The starting design was a nanobody that sat against a mostly helical surface of a VHS domain-containing protein from Astyanax mexicanus.

The target: MEFLIGNPFSTPVGQRIEYATSSSLPSEDWGLNMEICDIVNETEEGPKDAVRAIKKRIVGNRNFREVMFALTVSSFLYSLHSS

The starting binder: DVQLVESGGGVVQPGGSLRLSCVASGYTGSFLVAGWYRQAPGKEREKVAHINYDGGTEYADSAKGRFTISRDESKNTVYLQMNSLRPEDTAAYYCRAALYGVVTSYWGQGTLVTVSS

In silico complex, binder last:
């Protein structure tokens, strides 16, 4: 249940983050990670939407593969925005 | 003024080899992730290979065992070594990359590879 902002996976970037962090992936999907980068930059809400989706995958989640992939996505996006 | 510049395409006989290069012009940092895609006439663009900042690689099934992605950090360049080329490898090959400190990804303009007997 999303209390204030709806389902974080229902936004354009959130949907890609859900796919890129699925435990069914054999390994990190760097093509999806680059698509996430592009979608984040398409709207002013993109960065905020990405943070919400990443947090949903990490906070309180016992599926370690989902958490690991989400940390990779987070690290990737951080590296793009660090000067 | 950052751009990806591909080179190394050309016409080759089946069984031949080509080495594609992609350089990040106007950028002095490092690749975070880089890769090669291809688009054959009448087909959709498809992933060929990726290499990430720690050297991890990923290949499409059609490329495994024949193609090798690598990078030269000193030249800010990514390579695709293509061996045992087949007519079905004929395509425009595009470099795609994410760069440290740059918020968007980039595509190159493409280099043509033709494999014909």
């Amino acid at each position: 249940m999303e209390f204030l902002i709806g389902n974080p996976f229902s936004t354009p970037v959130g949907q890609r983050i859900e796919y890129a962090t699925s435990s069914s992936l054999p390994s990190e999907d760097w093509g999806l990670n680059m698509e996430i980068c592009d979608i984040v930059n398409e709207t002013e809400e993109g960065p905020k939407d990405a943070v919400r989706a990443i947090k949903k995958r990490i906070v309180g989640n016992r599926n370690f593969r989902e958490v690991m992939f989400a940390l990779t996505v987070s690290s990737f996006l951080y590296s793009l925005h660090s000067s | 003024d950052v751009q990806l510049v591909e080179s190394g395409g050309g016409v080759v006989q089946p069984g031949g080899s080509l080495r594609l290069s992609c350089v990040a012009s106007g950028y002095t940092g490092s690749f975070l992730v880089a890769g090669w895609y291809r688009q054959a006439p009448g087909k959709e663009r498809e992933k060929v290979a990726h290499i990430n900042y720690d050297g991890g690689t990923e290949y499409a099934d059609s490329a495994k065992g024949r193609f090798t992605i690598s990078r030269d950090e000193s030249k800010n360049t990514v390579y695709l070594q293509m061996n045992s080329l087949r007519p079905e490898d004929t395509a425009a090959y595009y470099c795609r990359a994410a760069l440290y400190g740059v918020v968007t990804s980039y595509w190159g303009q493409g280099t043509l590879v033709t494999v014909s007997s």

All structures and binding effects here were predicted by a model, and none was measured. Residues are numbered sequentially along each chain, without an antibody scheme.

The binder's V33, H50 and N52 gathered around target W30, while its L32 and A98 together covered target M34, F76, S79 and L80. From CDR3, R96 and S105 held target D38, and the backbone of G101 and V102 paired with that of target S79 and L80. Each round began from the incumbent, the best design so far.

As for the opening round, V33->G/R96->F/V102->K, the binder ended up with weaker predicted binding and could not be placed reliably. Glycine removed the side chain lying against target W30 and M34, and phenylalanine could not replace the salt bridge to target D38. Either loss may have mattered.

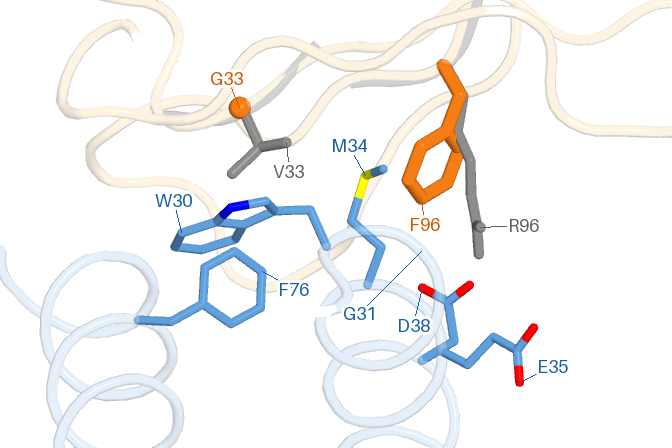
R96->F and V33->G are overlaid on the earlier pose, old side chains gray and new orange, with target residues including W30, M34 and D38 blue. Throughout, dashed lines are the polar contacts of just the one model drawn; some don't hold up in repeat predictions, and the text doesn't count them.

Next came L32->I: likely a far better binder, and the new incumbent. This CDR1 residue rested on target F76, S79 and L80 both before and after, and binder V103 even lost a backbone hydrogen bond to target N41. The contacts did not explain the gain, though isoleucine's branching near the backbone may have suited this largely hydrophobic patch.

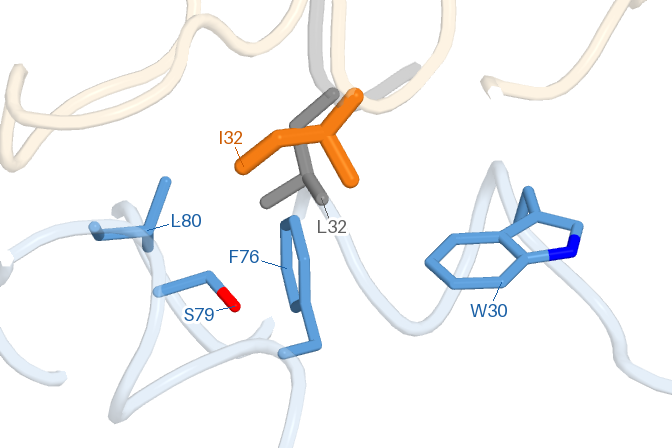
L32->I is shown with target F76, S79 and L80.

In silico, the affinity of N52->L/Y100->E/V103->I declined relative to the incumbent. In CDR2, leucine stayed against target W30 but gave up asparagine's hydrogen bond to it. In CDR3, glutamate only grazed target S79, where tyrosine had packed. I103 kept its contacts with target N41 and H81 and regained the backbone bond to N41, evidently without compensating.

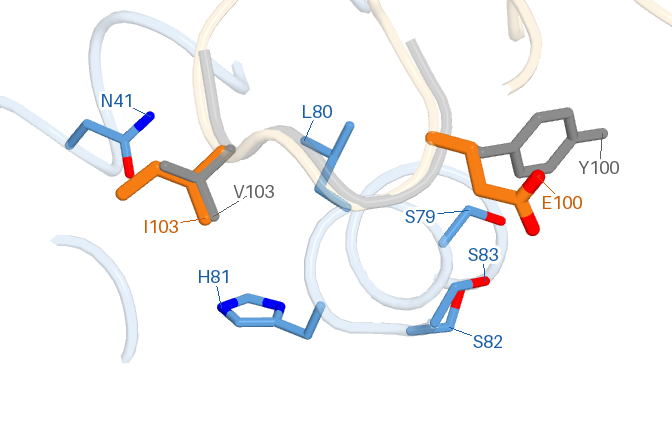
V103->I and Y100->E are shown with target N41, S79, H81 and S82.

With V102->I/T104->R, both in CDR3, predicted binding ended up stronger, and the pair was kept. Position 102 retained its backbone bond to target L80, and binder V103 gained contact with that leucine. Arginine lost threonine's hydrogen bond to target D38 and merely brushed C37, D38 and N41. Attraction to the acidic D38 may have helped, but neither substitution was tested alone.

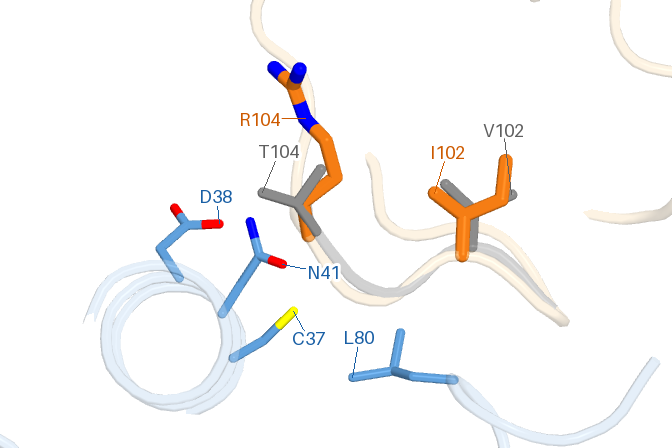
T104->R and V102->I appear beside target C37, D38, N41 and L80.

Then I32->V/G101->R/I102->T: likely on par with the incumbent, which stayed. The smaller V32 touched target F76 but no longer S79 or L80. R101 lay along target S82 and S83, and T102 preserved the backbone bond to L80. Gains in CDR3 may have offset lost packing in CDR1.

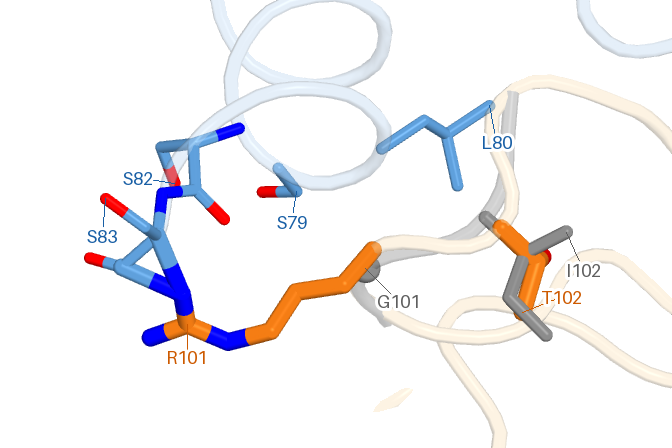
G101->R and I102->T appear with target S79, L80, S82 and S83.

The computed affinity of I32->L/A98->Y/I102->R fell sharply, and no dependable pose emerged. This round undid the favorable isoleucine and put a large ring where CDR3's A98 had nestled against target M34 and F76. Crowding there plausibly added to the cost of the reversal.

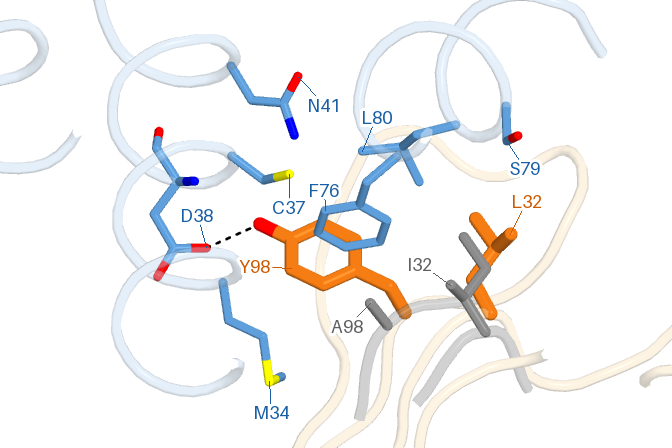
A98->Y and I32->L are shown with target M34, F76, S79 and L80.

As for V33->T/Y100->R/S105->A, predicted binding ended up far worse, with the binder's placement uncertain. Threonine brought a polar group to the contact with target W30 and M34, and arginine replaced the ring against target S79. Alanine lacked the hydroxyl through which S105 had bonded to target D38. Their separate costs remained unknown.

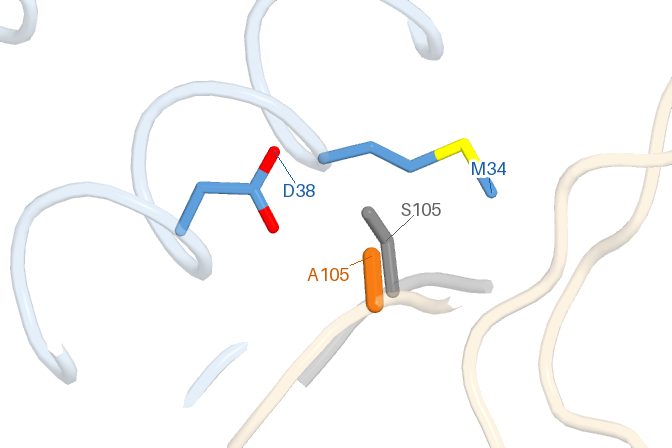
S105->A is shown with target M34 and D38.

R96->L/Y100->F made what was likely a far poorer binder, with no trustworthy pose. R96 had lain against target M34, hydrogen-bonded to the backbone of G31 and formed a salt bridge with D38. Leucine could offer neither polar interaction, which seemed the likelier cause, although Y100 lost its hydroxyl at the same time.

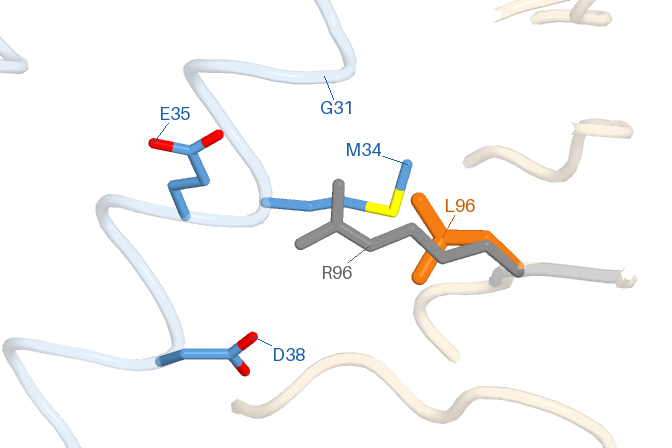
R96->L is overlaid on the earlier pose, near target G31, M34 and D38.

In silico, affinity dropped steeply for A97->L/S105->H, and the complex could not be modelled with confidence. A97 had only skimmed target M34, while S105 had touched M34 and held target D38 through both backbone and side chain. Two larger residues may have overfilled this part of the CDR3 interface.

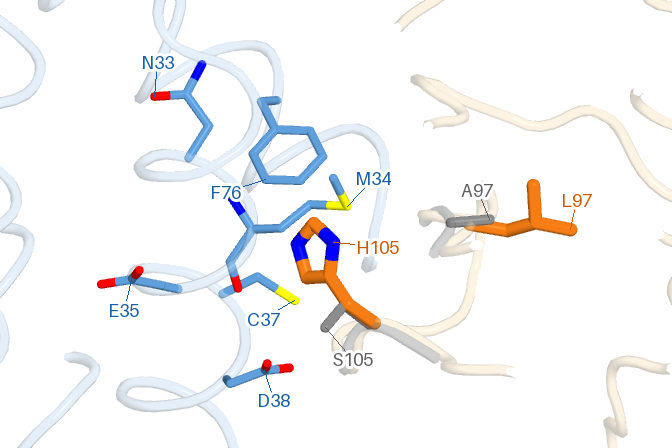
S105->H and A97->L are overlaid on the earlier pose, near target M34, C37 and D38.

With N52->S/I102->K, the design was predicted to bind better and became the incumbent. Serine still met target W30, and lysine kept the backbone bond to target L80, although binder V103 lost its contact there. No new contact explained the improvement. A backbone bond can survive very different side chains, which may be why position 102 accepted a charge.

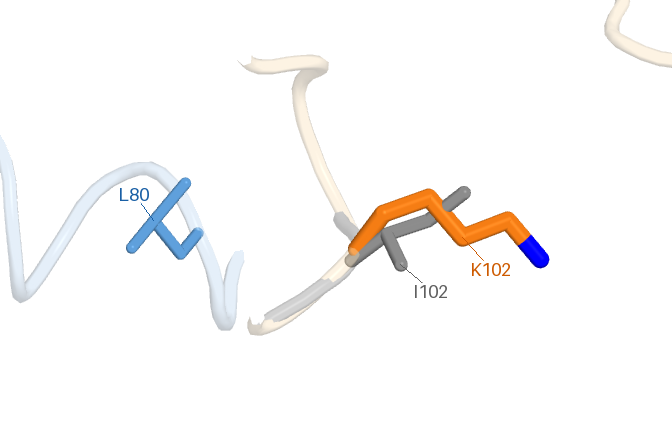
I102->K appears beside target L80.

Next, A97->I/V103->F: likely a far poorer binder, and one without a settled pose. Valine had fitted against target N41 and H81, where a phenyl ring may have been too large. Binder position 97, at the edge of target M34, had also grown again, so the blame could not be assigned.

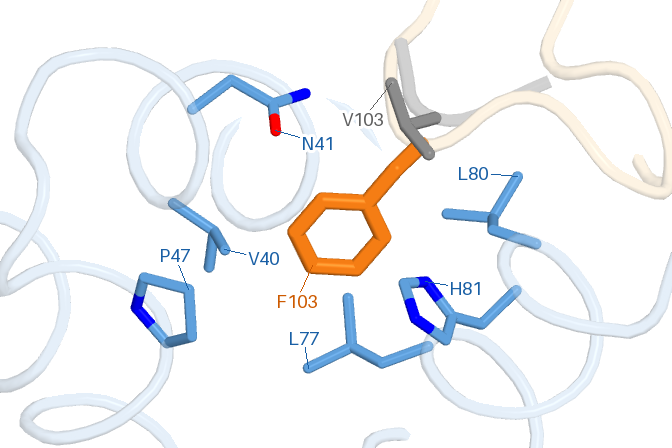
V103->F is shown with target N41, L77, L80 and H81.

The modelled affinity of A98->M/K102->F declined greatly, leaving no reliable arrangement to inspect. Like tyrosine earlier, methionine added bulk where alanine had met target M34 and F76, suggesting limited room. Phenylalanine at 102 could in principle still make the backbone bond to target L80, but its own effect was not isolated.

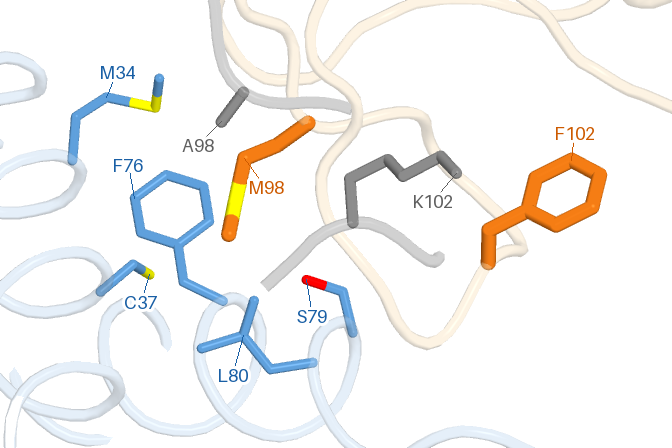
A98->M and K102->F appear with target M34, F76 and L80.

As for L99->V/S105->R, the binder ended up far weaker in the prediction, with no convincing placement. CDR3's L99 had made only glancing contact with target L80, whereas S105 had been closely engaged with M34 and D38. Arginine's charge might seem to suit an aspartate, but its length probably could not reproduce serine's close hydrogen bond.

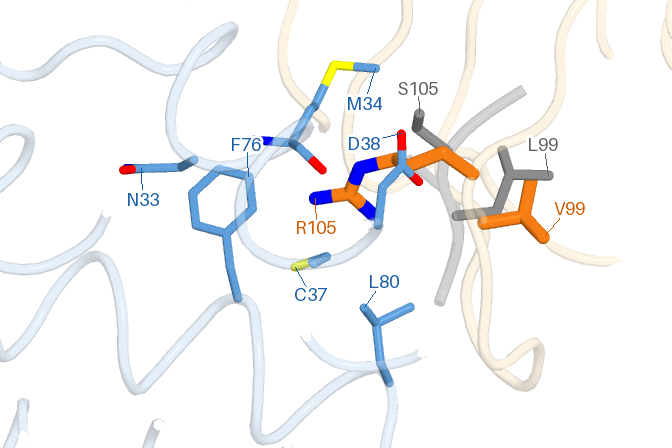
S105->R and L99->V appear with target M34, D38 and L80.

Y100->I came alone: likely a far poorer binder than the incumbent. Tyrosine had rested on target S79, while isoleucine scarcely reached S79 or S82, suggesting that the ring's reach or flat face mattered. Elsewhere, binder E58 came close to target D29, bringing like charges together.

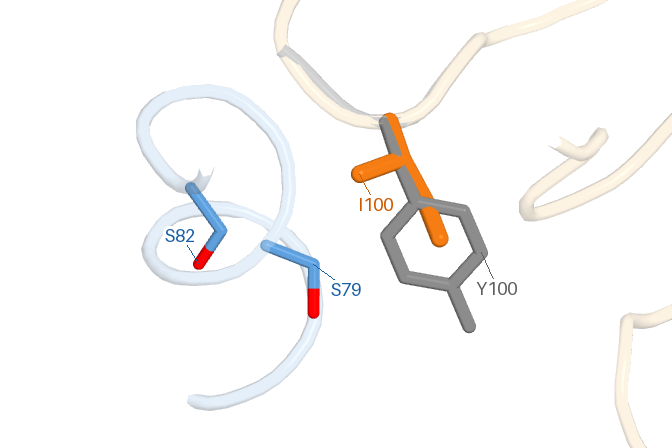
Y100->I is shown with target S79 and S82.

In silico, the affinity of E58->Q/L99->V/K102->R improved, and all three substitutions were kept. In CDR2, glutamate had hardly touched target S27 and E28, but glutamine hydrogen-bonded to S27 and the backbone of E28. A neutral amide plausibly suited this acidic stretch better, though the credit could have been shared. V99 remained marginal at target L80, R102 kept the backbone bond there, and binder Y100 gained contact with target S82. Valine's acceptance at 99 also pointed to S105->R as the earlier liability.

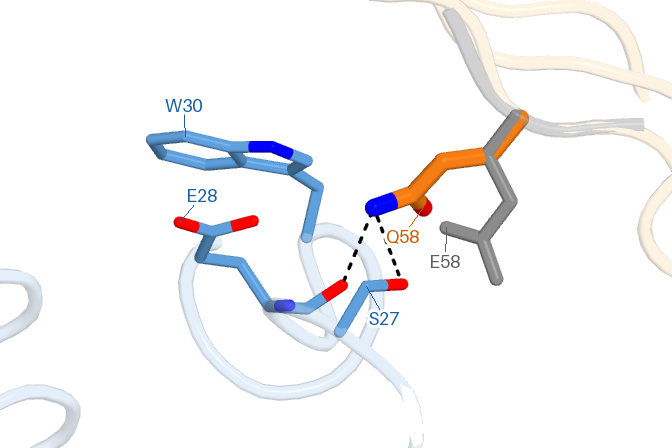
E58->Q appears with target S27, E28 and W30.

With I32->M, predicted binding ended up far worse. Methionine touched the same target residues, F76, S79 and L80, while binder Y100 lost contact with target S82. As with leucine, having the same neighbors was not enough, and isoleucine's shape and limited flexibility may have been the difference.

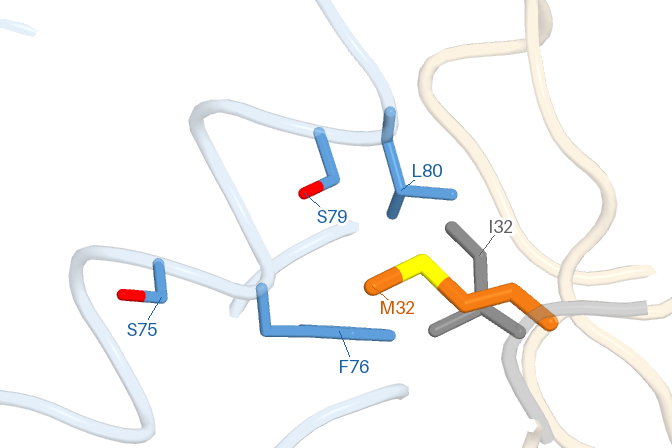
I32->M is shown with target F76, S79 and L80.

The best design overall therefore carried L32->I/N52->S/E58->Q/L99->V/V102->R/T104->R. It was predicted to bind far better than the start, with a confidently modelled interface.

Its sequence: DVQLVESGGGVVQPGGSLRLSCVASGYTGSFIVAGWYRQAPGKEREKVAHISYDGGTQYADSAKGRFTISRDESKNTVYLQMNSLRPEDTAAYYCRAAVYGRVRSYWGQGTLVTVSS

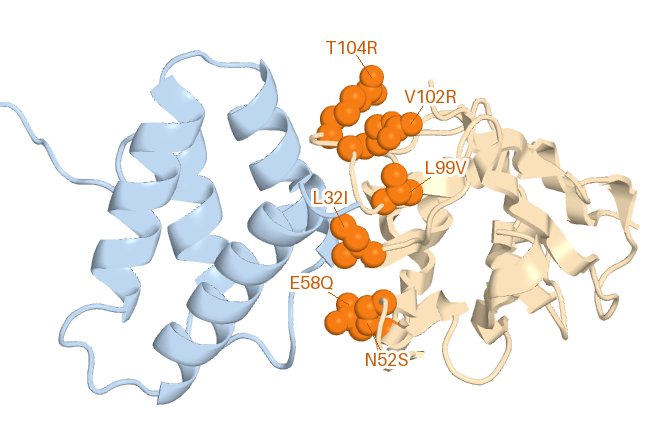
The final complex is shown with the target pale blue, the binder pale orange and the side chains changed from the start as orange spheres.

The predictions favored a closely fitted cover for the target's hydrophobic surface, with polar partners at its acidic edges. The clearest evidence came from single substitutions in the binder: isoleucine at 32 beat leucine and methionine against target F76, S79 and L80, and tyrosine at 100 beat isoleucine against S79. Combined substitutions suggested keeping binder V33 against target W30 and M34, a small A98 against M34 and F76, and R96 and S105 on D38. The best design also placed serine at 52 beside target W30, neutral glutamine at 58 beside S27 and E28, and valine at 103 against N41 and H81.

Binder positions 101 and 102 paired with the target's backbone around L80, and 102 accepted hydrophobic, polar and positive side chains. The predictions disfavored variants that added bulk at binder positions 97, 98, 103 or 105, or removed the polar groups of R96 or S105, although those changes were only ever tested alongside others.